# Side-chain swaps in a minibinder against a Moraxellaceae diphosphokinase

Target, 2-amino-4-hydroxy-6-hydroxymethyldihydropteridine diphosphokinase: MSAIVTVFALAISSNQNREHWTRYAVQQLETLGKCQFSKTYQIPCRQGKGADYYNLAVLLQTHLSFEQLDAFLKQLEKQAGRIRPSHHIPLDMDIVAHGESLNLLQPVASRLPLPFDAVKPLSELWPECPSADVTMPYQIINQ

Starting binder, 72 residues: MTWTKKSIQAEGNRAIRRAKKDKDNEGGREDAKSLKKNLKKAVKDAENKEELNEKIDEVIEKLDEVIDELEQ

Computed backbone of the complex, before any changes:
């Protein structure tokens, strides 16, 4: 029996050393399977005086289970926070949806509704991505 | 006006999730506290519909719960 491949939709955010940590996350995810990446969007921190976030999305095809992937993402987040604990978010990675194929992606219910900074990059990769009611200003980052 | 019921819930869910992910990373806790302050200001500014204020109060209560857990 061949290994089962699952498609995961991921949201990645960073507002501390954001170029470094988003590049690191991309590199690490590429070790897990086939990836498609959205553009990276710079979006203001909605909670006040925090630095603007880099936000991107990923479609990842992998043999990992949901639980295995979630554990992997948490280890990367812990590594980023351990190097420079702060009042900012060096790396936040979430599984937003999963399924047998892109057309069958099901959102993770506890992540709904999605904020704009997740929806914008996800909608680039995932046609059925749930919408956000509000928009925010953004810039596209070449990296 | 940048708040809707959906955006209030989305921001609340994200702030709560981030705060729970890493107790040693103050960023998530500070986001939760800042969101609470911003939501209280939105209510005080009196430009929201009553139903938005009800959603805001609901999210503030959840934020208070997670902040209290982290400060024990």
């Amino acid at each position: 029996m061949s290994a089962i491949v699952t498609v995961f939709a991921l949201a990645i955010s960073s507002n501390q050393n954001r170029e470094h940590w988003t590049r690191y996350a991309v590199q690490q995810l590429e070790t897990l399977g086939k990836c498609q990446f959205s553009k990276t969007y710079q979006i203001p921190c909605r909670q006040g005086k925090g630095a603007d976030y880099y936000n991107l999305a990923v479609l990842l095809q992998t043999h990992l289970s949901f639980e295995q992937l979630d554990a992997f993402l948490k280890q990367l987040e812990k590594q980023a926070g351990r190097i420079r604990p702060s009042h900012h978010i060096p790396l936040d990675m979430d599984i937003v949806a999963h399924g047998e194929s892109l057309n069958l992606l099901q959102p993770v219910a506890s992540r709904l509704p999605l904020p704009f900074d997740a929806v914008k990059p996800l909608s680039e990769l995932w046609p059925e991505c749930p919408s956000a009611d509000v928009t925010m200003p953004y810039q596209i980052i070449n990296q | 006006m940048t708040w809707t019921k959906k955006s209030i819930q989305a921001e609340g869910n994200r702030a709560i999730r981030r705060a729970k992910k890493d107790k040693d990373n103050e960023g998530g806790r500070e986001d939760a506290k800042s969101l609470k302050k911003n939501l209280k200001k939105a209510v005080k500014d009196a430009e929201n519909k009553e139903e938005l204020n009800e959603k805001i109060d609901e999210v503030i209560e959840k934020l208070d719960e997670v902040i209290d857990e982290l400060e024990q």

The target site combined acidic strand residues (Asp92, Asp94) with loops bearing arginines, prolines and Asp133. The binder approached it mainly through helices 1 and 2. All structures and changes in binding described here came from computation, not measurement. Each round applied swaps to the current lead, the best design so far, and was judged against it. Residues belong to the binder unless assigned to the target.

## Round 1: p.Arg18Pro + p.Asn38Ala

Arg18 in helix 1 formed a salt bridge with target Asp92, hydrogen-bonded to target Ser13 and Tyr53, and lay against target Ile89. Asn38 in helix 2 grazed the target's Arg46 loop.

The pair was predicted to destabilize the complex greatly, and no reliable pose emerged. Proline probably removed those polar contacts and distorted the helix, although its effect was not isolated.

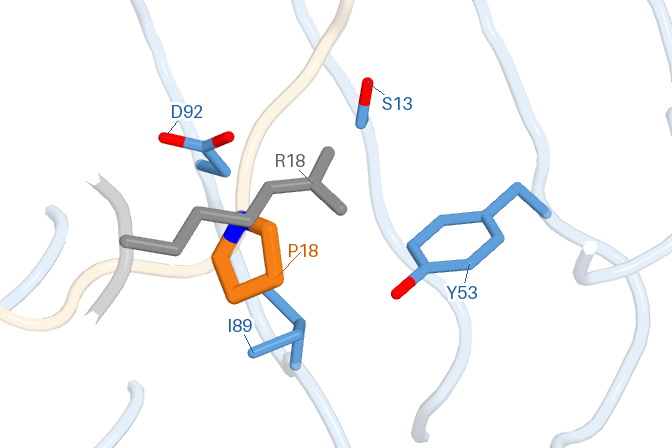
The p.Arg18Pro swap on the earlier pose, with the old side chain gray, the new one orange, and target Ser13, Tyr53, Ile89 and Asp92 blue. Each close-up shows one of several predicted models, with close polar atoms joined by dashes; the text follows the consensus of the predictions, so the two can differ.

## Round 2: p.Trp3Val + p.Ala10Val + p.Arg17His + p.Asn38Trp

In helix 1, Ala10 nestled against target Pro113 and Pro115, while Arg17 paired with target Asp94 beside target Arg111. Trp3 and Asn38 contributed little contact.

The variant was expected to lose much of its affinity and could not be placed with confidence. Histidine, short and mostly neutral, may have forfeited the salt bridge, and valine may have crowded the prolines.

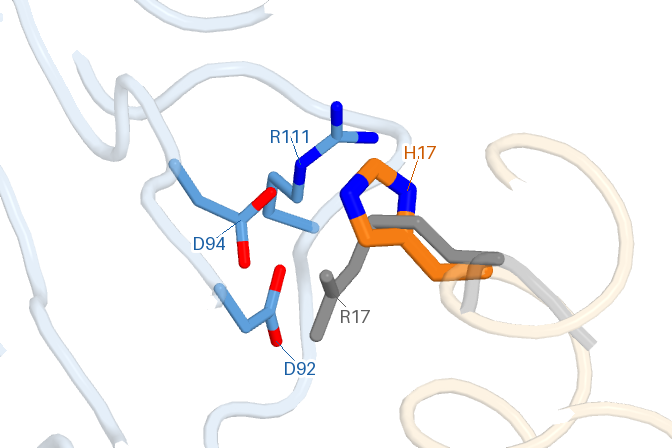
The p.Arg17His swap on the earlier pose, near target Asp92, Asp94 and Arg111.

## Round 3: p.Ala10Gly + p.Arg14Tyr + p.Arg17Tyr + p.Glu30Lys

Ala10 and Arg14 touched target Pro115. Arg14 and Arg17 paired with target Asp117 and Asp94, respectively, and Glu30 in helix 2 rested on target His87.

Together, the swaps sharply decreased predicted affinity, leaving the pose uncertain. Tyrosine could not replace arginine's charge, and glycine may have loosened the helix.

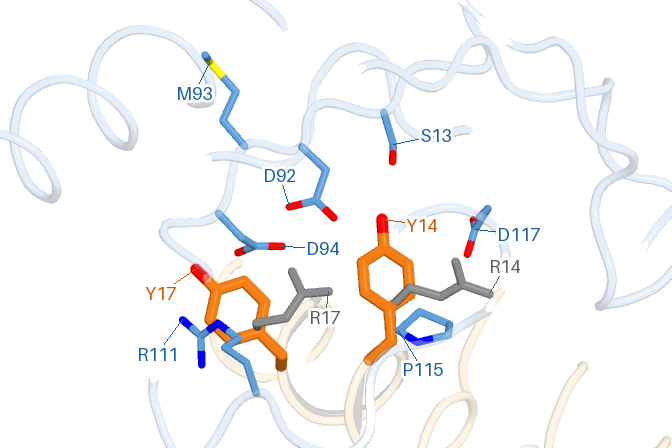
The p.Arg14Tyr and p.Arg17Tyr swaps on the earlier pose, near target Asp94, Arg111, Pro115 and Asp117.

## Round 4: p.Ala46Ser

Ala46 sat in a binder loop, without persistent contact with the target.

The predicted effect on affinity was beneficial, and the variant became the current lead. Ser46 also stayed clear of the target, so the contacts did not explain the gain.

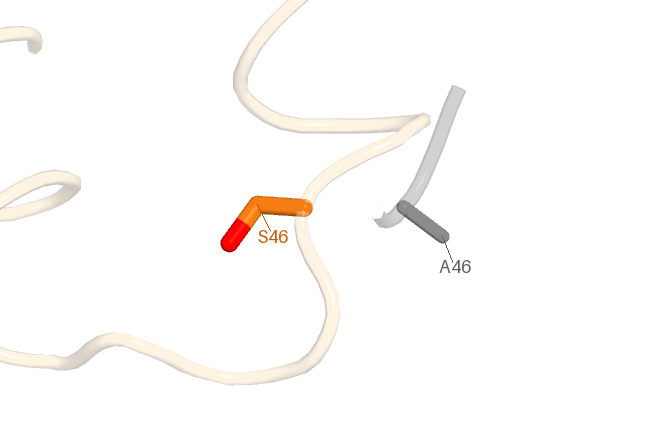
The p.Ala46Ser swap, with no target residue near enough to draw.

## Round 5: p.Asp24Ser

Asp24, in the loop after helix 1, leaned on target Arg84.

On this prediction, the swap would make binding weaker, and it was dropped. Ser24 only brushed target Pro85. A small neutral side chain probably complemented the arginine less well than a carboxylate.

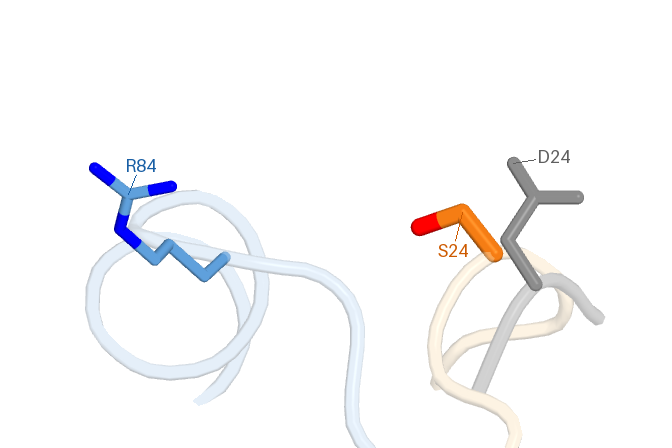
The p.Asp24Ser swap beside target Arg84.

## Round 6: p.Arg17Met + p.Lys21Arg

Arg17 and Lys21, a turn apart, both formed salt bridges with target Asp92 and Asp94. Lys21 also reached target Glu77 and the backbone of target Met93.

The modelled complex was strongly destabilized, with no dependable pose. Arginine preserved the charge at 21, whereas methionine erased it at 17, making the latter the likelier cause.

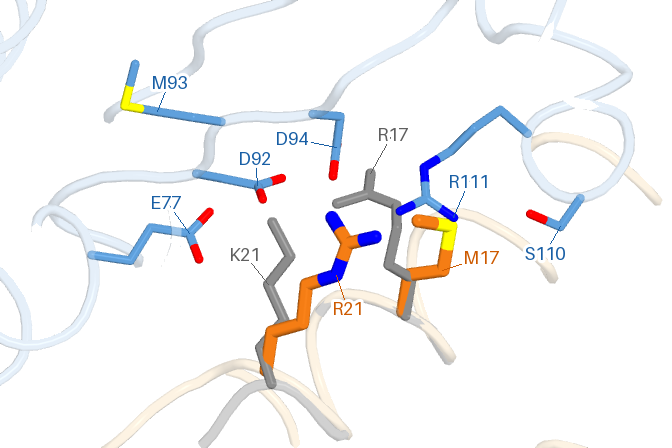
The p.Arg17Met and p.Lys21Arg swaps on the earlier pose, facing target Glu77, Asp92, Met93 and Asp94.

## Round 7: p.Ala10Ser

The methyl group of Ala10 lay against target Pro113 and Pro115.

The variant was predicted to lose affinity and was set aside. Ser10 kept the same neighbors, and Thr2 now touched target Val134. The nonpolar proline rings probably offered little compensation for shielding a hydroxyl from water.

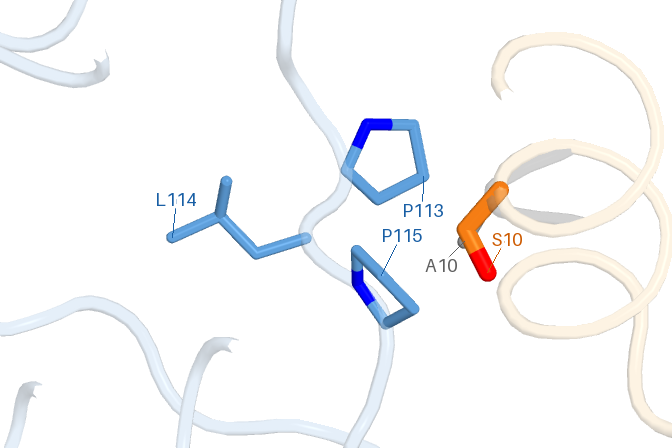
The p.Ala10Ser swap against target Pro113, Leu114 and Pro115.

## Round 8: p.Asp31Glu

Asp31 in helix 2 hydrogen-bonded to target Tyr53.

The swap increased computed affinity and joined Ser46 in the current lead. Glu31 retained the bond, while Lys21 lost its salt bridge to target Asp94. Extra reach, or glutamate's greater helix propensity, may have helped, but the contacts showed no clear cause.

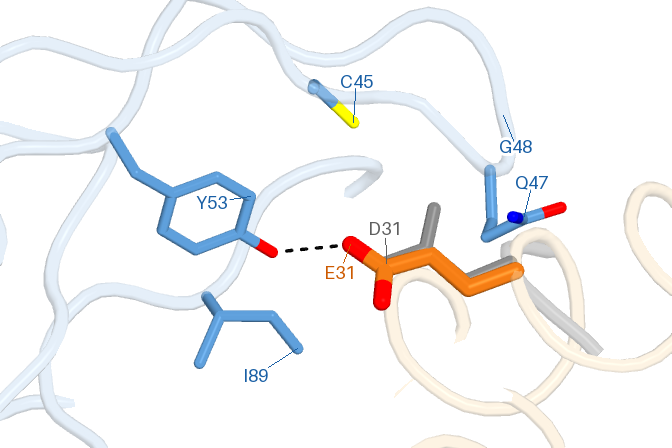
The p.Asp31Glu swap near target Gln47, Tyr53 and Ile89.

## Round 9: p.Met1Asp + p.Lys6Asp + p.Gly27Asn + p.Glu31Thr

Met1 touched target Arg46, and Lys6 in helix 1 paired with target Asp133. In helix 2, Gly27 made a backbone hydrogen bond with target Ser86, and Glu31 bonded to target Tyr53.

The expected effect on affinity was severely detrimental. The binder shifted, all the new residues merely skimmed the surface, and Thr4 lost hold of target Asp133. Placing an acid near that aspartate plausibly contributed.

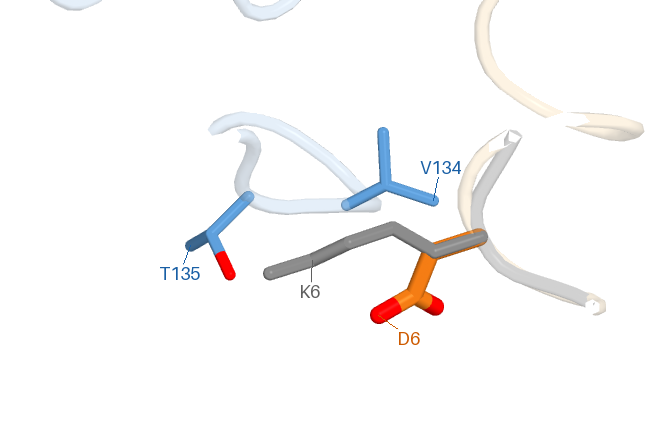
The p.Lys6Asp swap near target Val134 and Thr135, with the old binder laid onto the new pose.

## Round 10: p.Lys6Ser + p.Lys21Arg + p.Asn25Leu + p.Ser34Leu

Lys6 paired with target Asp133, and Lys21 with target Glu77 and Asp92. In helix 2, Asn25 hardly reached the target, while Ser34 touched target Gln47.

These swaps were predicted to make binding stronger, and all entered the current lead. In a shifted pose, Arg21 bridged target Asp70 and Glu77, and Leu34 covered target Pro85 and His87. Ser6 made only slight contact and Leu25 nothing lasting. Arginine's reach and leucine's nonpolar surface at 34 may have helped, but neither was tested alone.

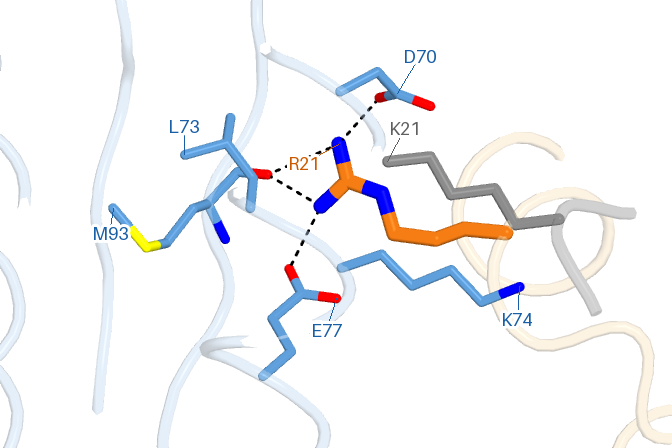
The p.Lys21Arg swap near target Asp70, Lys74, Glu77 and Met93, with the old binder laid onto the new pose.

## Round 11: p.Asn13Gln + p.Asp22Gln + p.Glu31Asp + p.Glu54Lys

In helix 1, Asn13 bonded to the target backbone at Ser110 and Leu112, and Asp22 paired with target Arg82 and Arg84. Glu31 lay against target Arg84 and Pro85. Glu54 in helix 3 had no regular partner.

The set heavily destabilized the predicted complex, and no trustworthy pose was found. Neutralizing Asp22 or lengthening Asn13 could each have disrupted well-matched polar contacts.

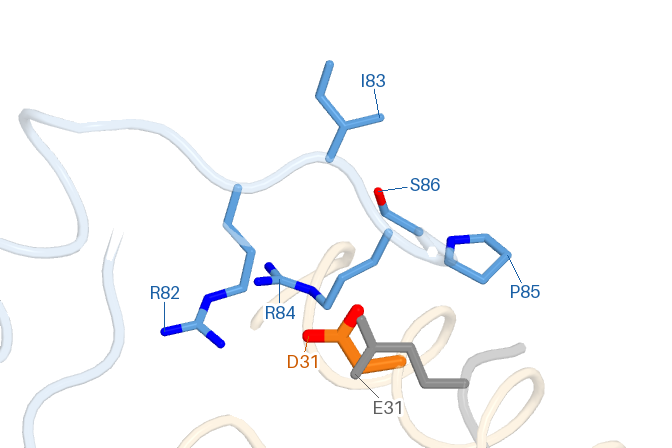
The p.Glu31Asp swap on the earlier pose, beside target Arg84, Pro85 and Ser86.

## Round 12: p.Met1Gln + p.Thr4Gly + p.Ser6Asp + p.Glu11Lys

Met1 touched target Met136, Thr4 hydrogen-bonded to target Asp133, and Ser6 grazed that aspartate. Glu11 in helix 1 sat near the like-charged target Asp117.

The variant was expected to suffer a large loss of affinity, and its placement was unresolved. Glycine lacked threonine's hydroxyl, Asp6 may have repelled target Asp133, and Lys11 may have repelled target Arg46.

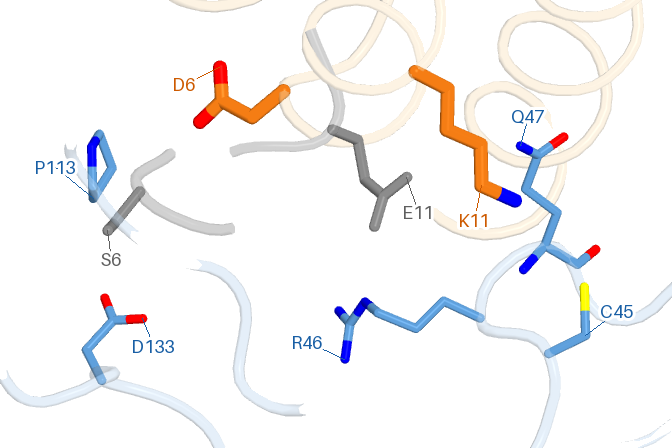
The p.Ser6Asp and p.Glu11Lys swaps on the earlier pose, near target Arg46, Gln47, Pro113 and Asp133.

## Round 13: p.Trp3Tyr + p.Ser6Lys + p.Arg21Lys + p.Glu31Asp

Trp3, in the N-terminal loop, rested on target Arg46, and Ser6 skimmed target Pro113 and Asp133. Arg21 bridged target Asp70 and Glu77, while Glu31 touched target Arg84 and Pro85.

The changes did not appreciably alter predicted affinity, so the current lead stayed. Tyr3 hydrogen-bonded to target Arg46, and Lys6 settled against target Pro113 and Asp133. Lys21 paired with target Glu77, Asp92 and Asp94, and Asp31 with target Arg84. These positions apparently accepted alternative arrangements, although gains and losses may have cancelled.

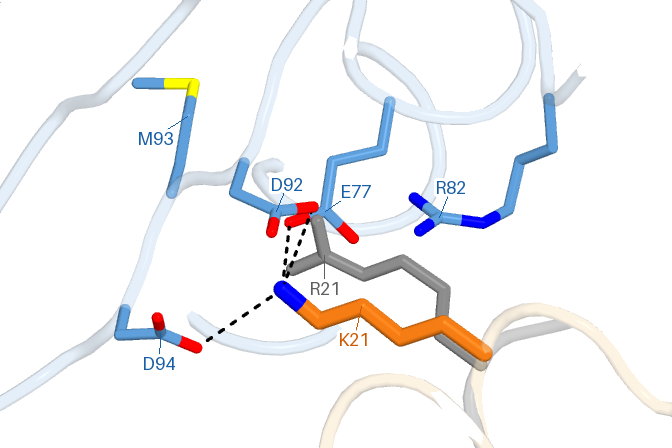
The p.Arg21Lys swap near target Glu77, Arg82, Asp92 and Asp94, with the old binder laid onto the new pose.

## Round 14: p.Arg17Trp + p.Asn38Val

Arg17 bridged target Asp92 and Asp94 while lying against target Arg111. Asn38 hydrogen-bonded to target Gln47.

The computed effect on affinity was highly detrimental. Trp17 still touched target Arg111 and Val38 target Gln47, but the salt bridges and hydrogen bond were gone. As with histidine, tyrosine and methionine, lost charge at 17 offered an explanation, though that position was never changed alone.

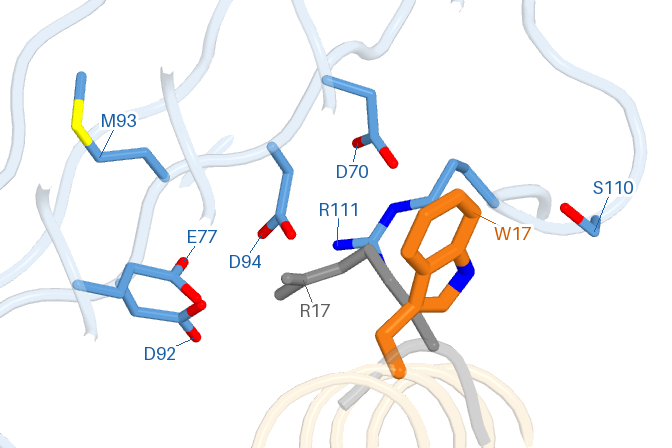
The p.Arg17Trp swap near target Asp92, Asp94 and Arg111.

## Round 15: p.Arg18Glu

Arg18 paired with target Asp92 but lay close to the positive charge of target Arg82.

By prediction, this charge reversal would make binding much weaker. Glu18 gained a salt bridge to target Arg82 and gave up the one to target Asp92. Satisfying the aspartate probably mattered more, and a second carboxylate would tend to repel it.

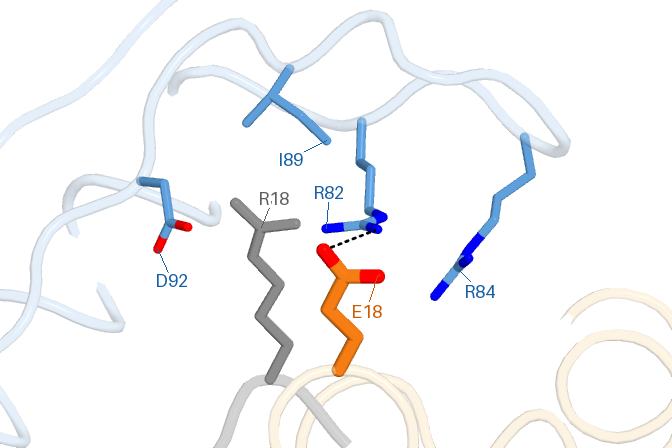
The p.Arg18Glu swap among target Arg82, Arg84, Ile89 and Asp92.

## Round 16: p.Asn38Gln

Asn38 touched target Gln47 and hydrogen-bonded to it.

The swap left the predicted stability of the complex essentially unchanged and was not retained. Gln38 still touched target Gln47 but bonded to target His87, while Leu34 lost contact with target Pro85. The longer amide seemed to trade one partner for another.

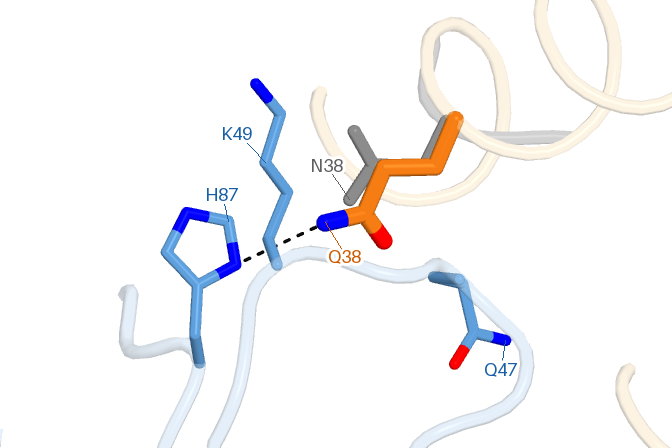
The p.Asn38Gln swap near target Gln47, Lys49 and His87.

## Round 17: p.Asp22Trp + p.Leu34Gln

Asp22 formed salt bridges with target Arg82 and Arg84, and Leu34 covered target Pro85 and His87.

The variant was predicted to lose substantial affinity and yielded no convincing pose. It removed both an acid and a nonpolar side chain facing the same target loop, and either loss could have been responsible.

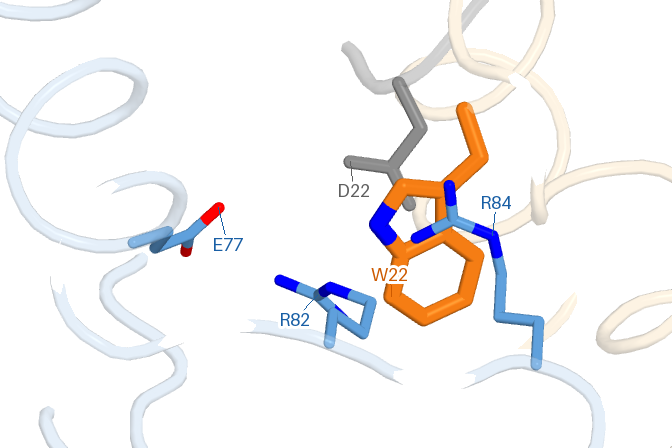
The p.Asp22Trp swap on the earlier pose, near target Glu77, Arg82 and Arg84.

## Round 18: p.Arg18His + p.Leu34Tyr

Arg18 paired with target Asp92 next to the like-charged target Arg82. Leu34 lay on target Pro85 and His87.

The pair increased predicted affinity and became the current lead. His18 hydrogen-bonded to target Asp92 and fitted against target Arg82 and Arg84, while Tyr34 kept leucine's partners. Unlike proline or glutamate, histidine could donate a bond to the aspartate, and it probably eased repulsion from the arginines. Tyrosine's broad ring may also have contributed, as the swaps were not separated.

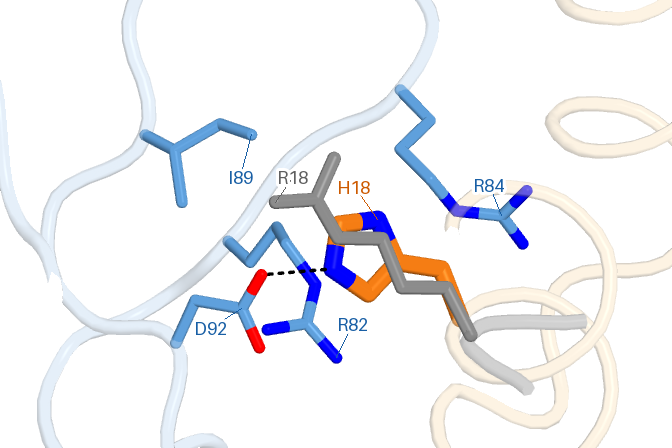
The p.Arg18His swap among target Arg82, Arg84, Ile89 and Asp92.

## The final design

The best design overall came from round 18: MTWTKSSIQAEGNRAIRHAKRDKDLEGGREEAKYLKKNLKKAVKDSENKEELNEKIDEVIEKLDEVIDELEQ

It carried p.Lys6Ser + p.Arg18His + p.Lys21Arg + p.Asn25Leu + p.Asp31Glu + p.Ser34Tyr + p.Ala46Ser. It was predicted to bind far better than the starting design, with a confidently modelled interface.

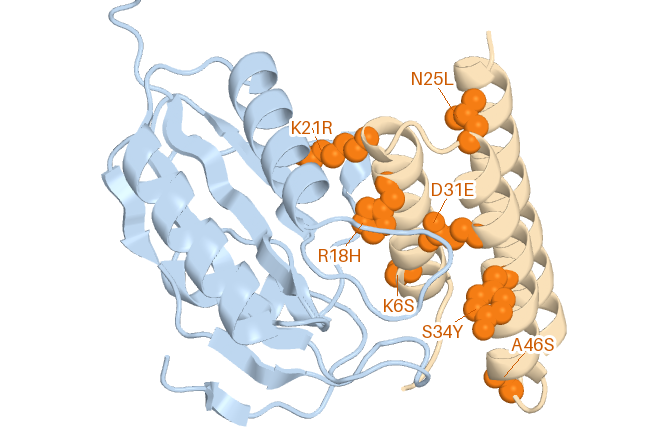
The final complex, with the target pale blue, the binder pale orange, and side chains differing from the start as orange spheres.

## What this target wants from a binder

The predictions favored a helix 1 that matched the target's mixed charges: arginine at 17 for target Asp92 and Asp94, arginine or lysine at 21 for target Glu77, and aspartate at 22 for target Arg82 and Arg84. Position 18 suited a hydrogen-bond donor to target Asp92, with histidine in the best design. Alanine at 10 fitted the target's prolines, while Thr4 and Asn13 supplied hydrogen bonds to target Asp133 and the target backbone.

Facing the target's Arg84 to His87 loop, the models favored acids at 24 and 31 and leucine or tyrosine at 34. Either amide served at 38.

Single swaps argued against serine at 10 or 24 and, most strongly, glutamate at 18. Combined swaps argued, less directly, against proline at 18, an acid at 6, and removing the charge at 17 or 22.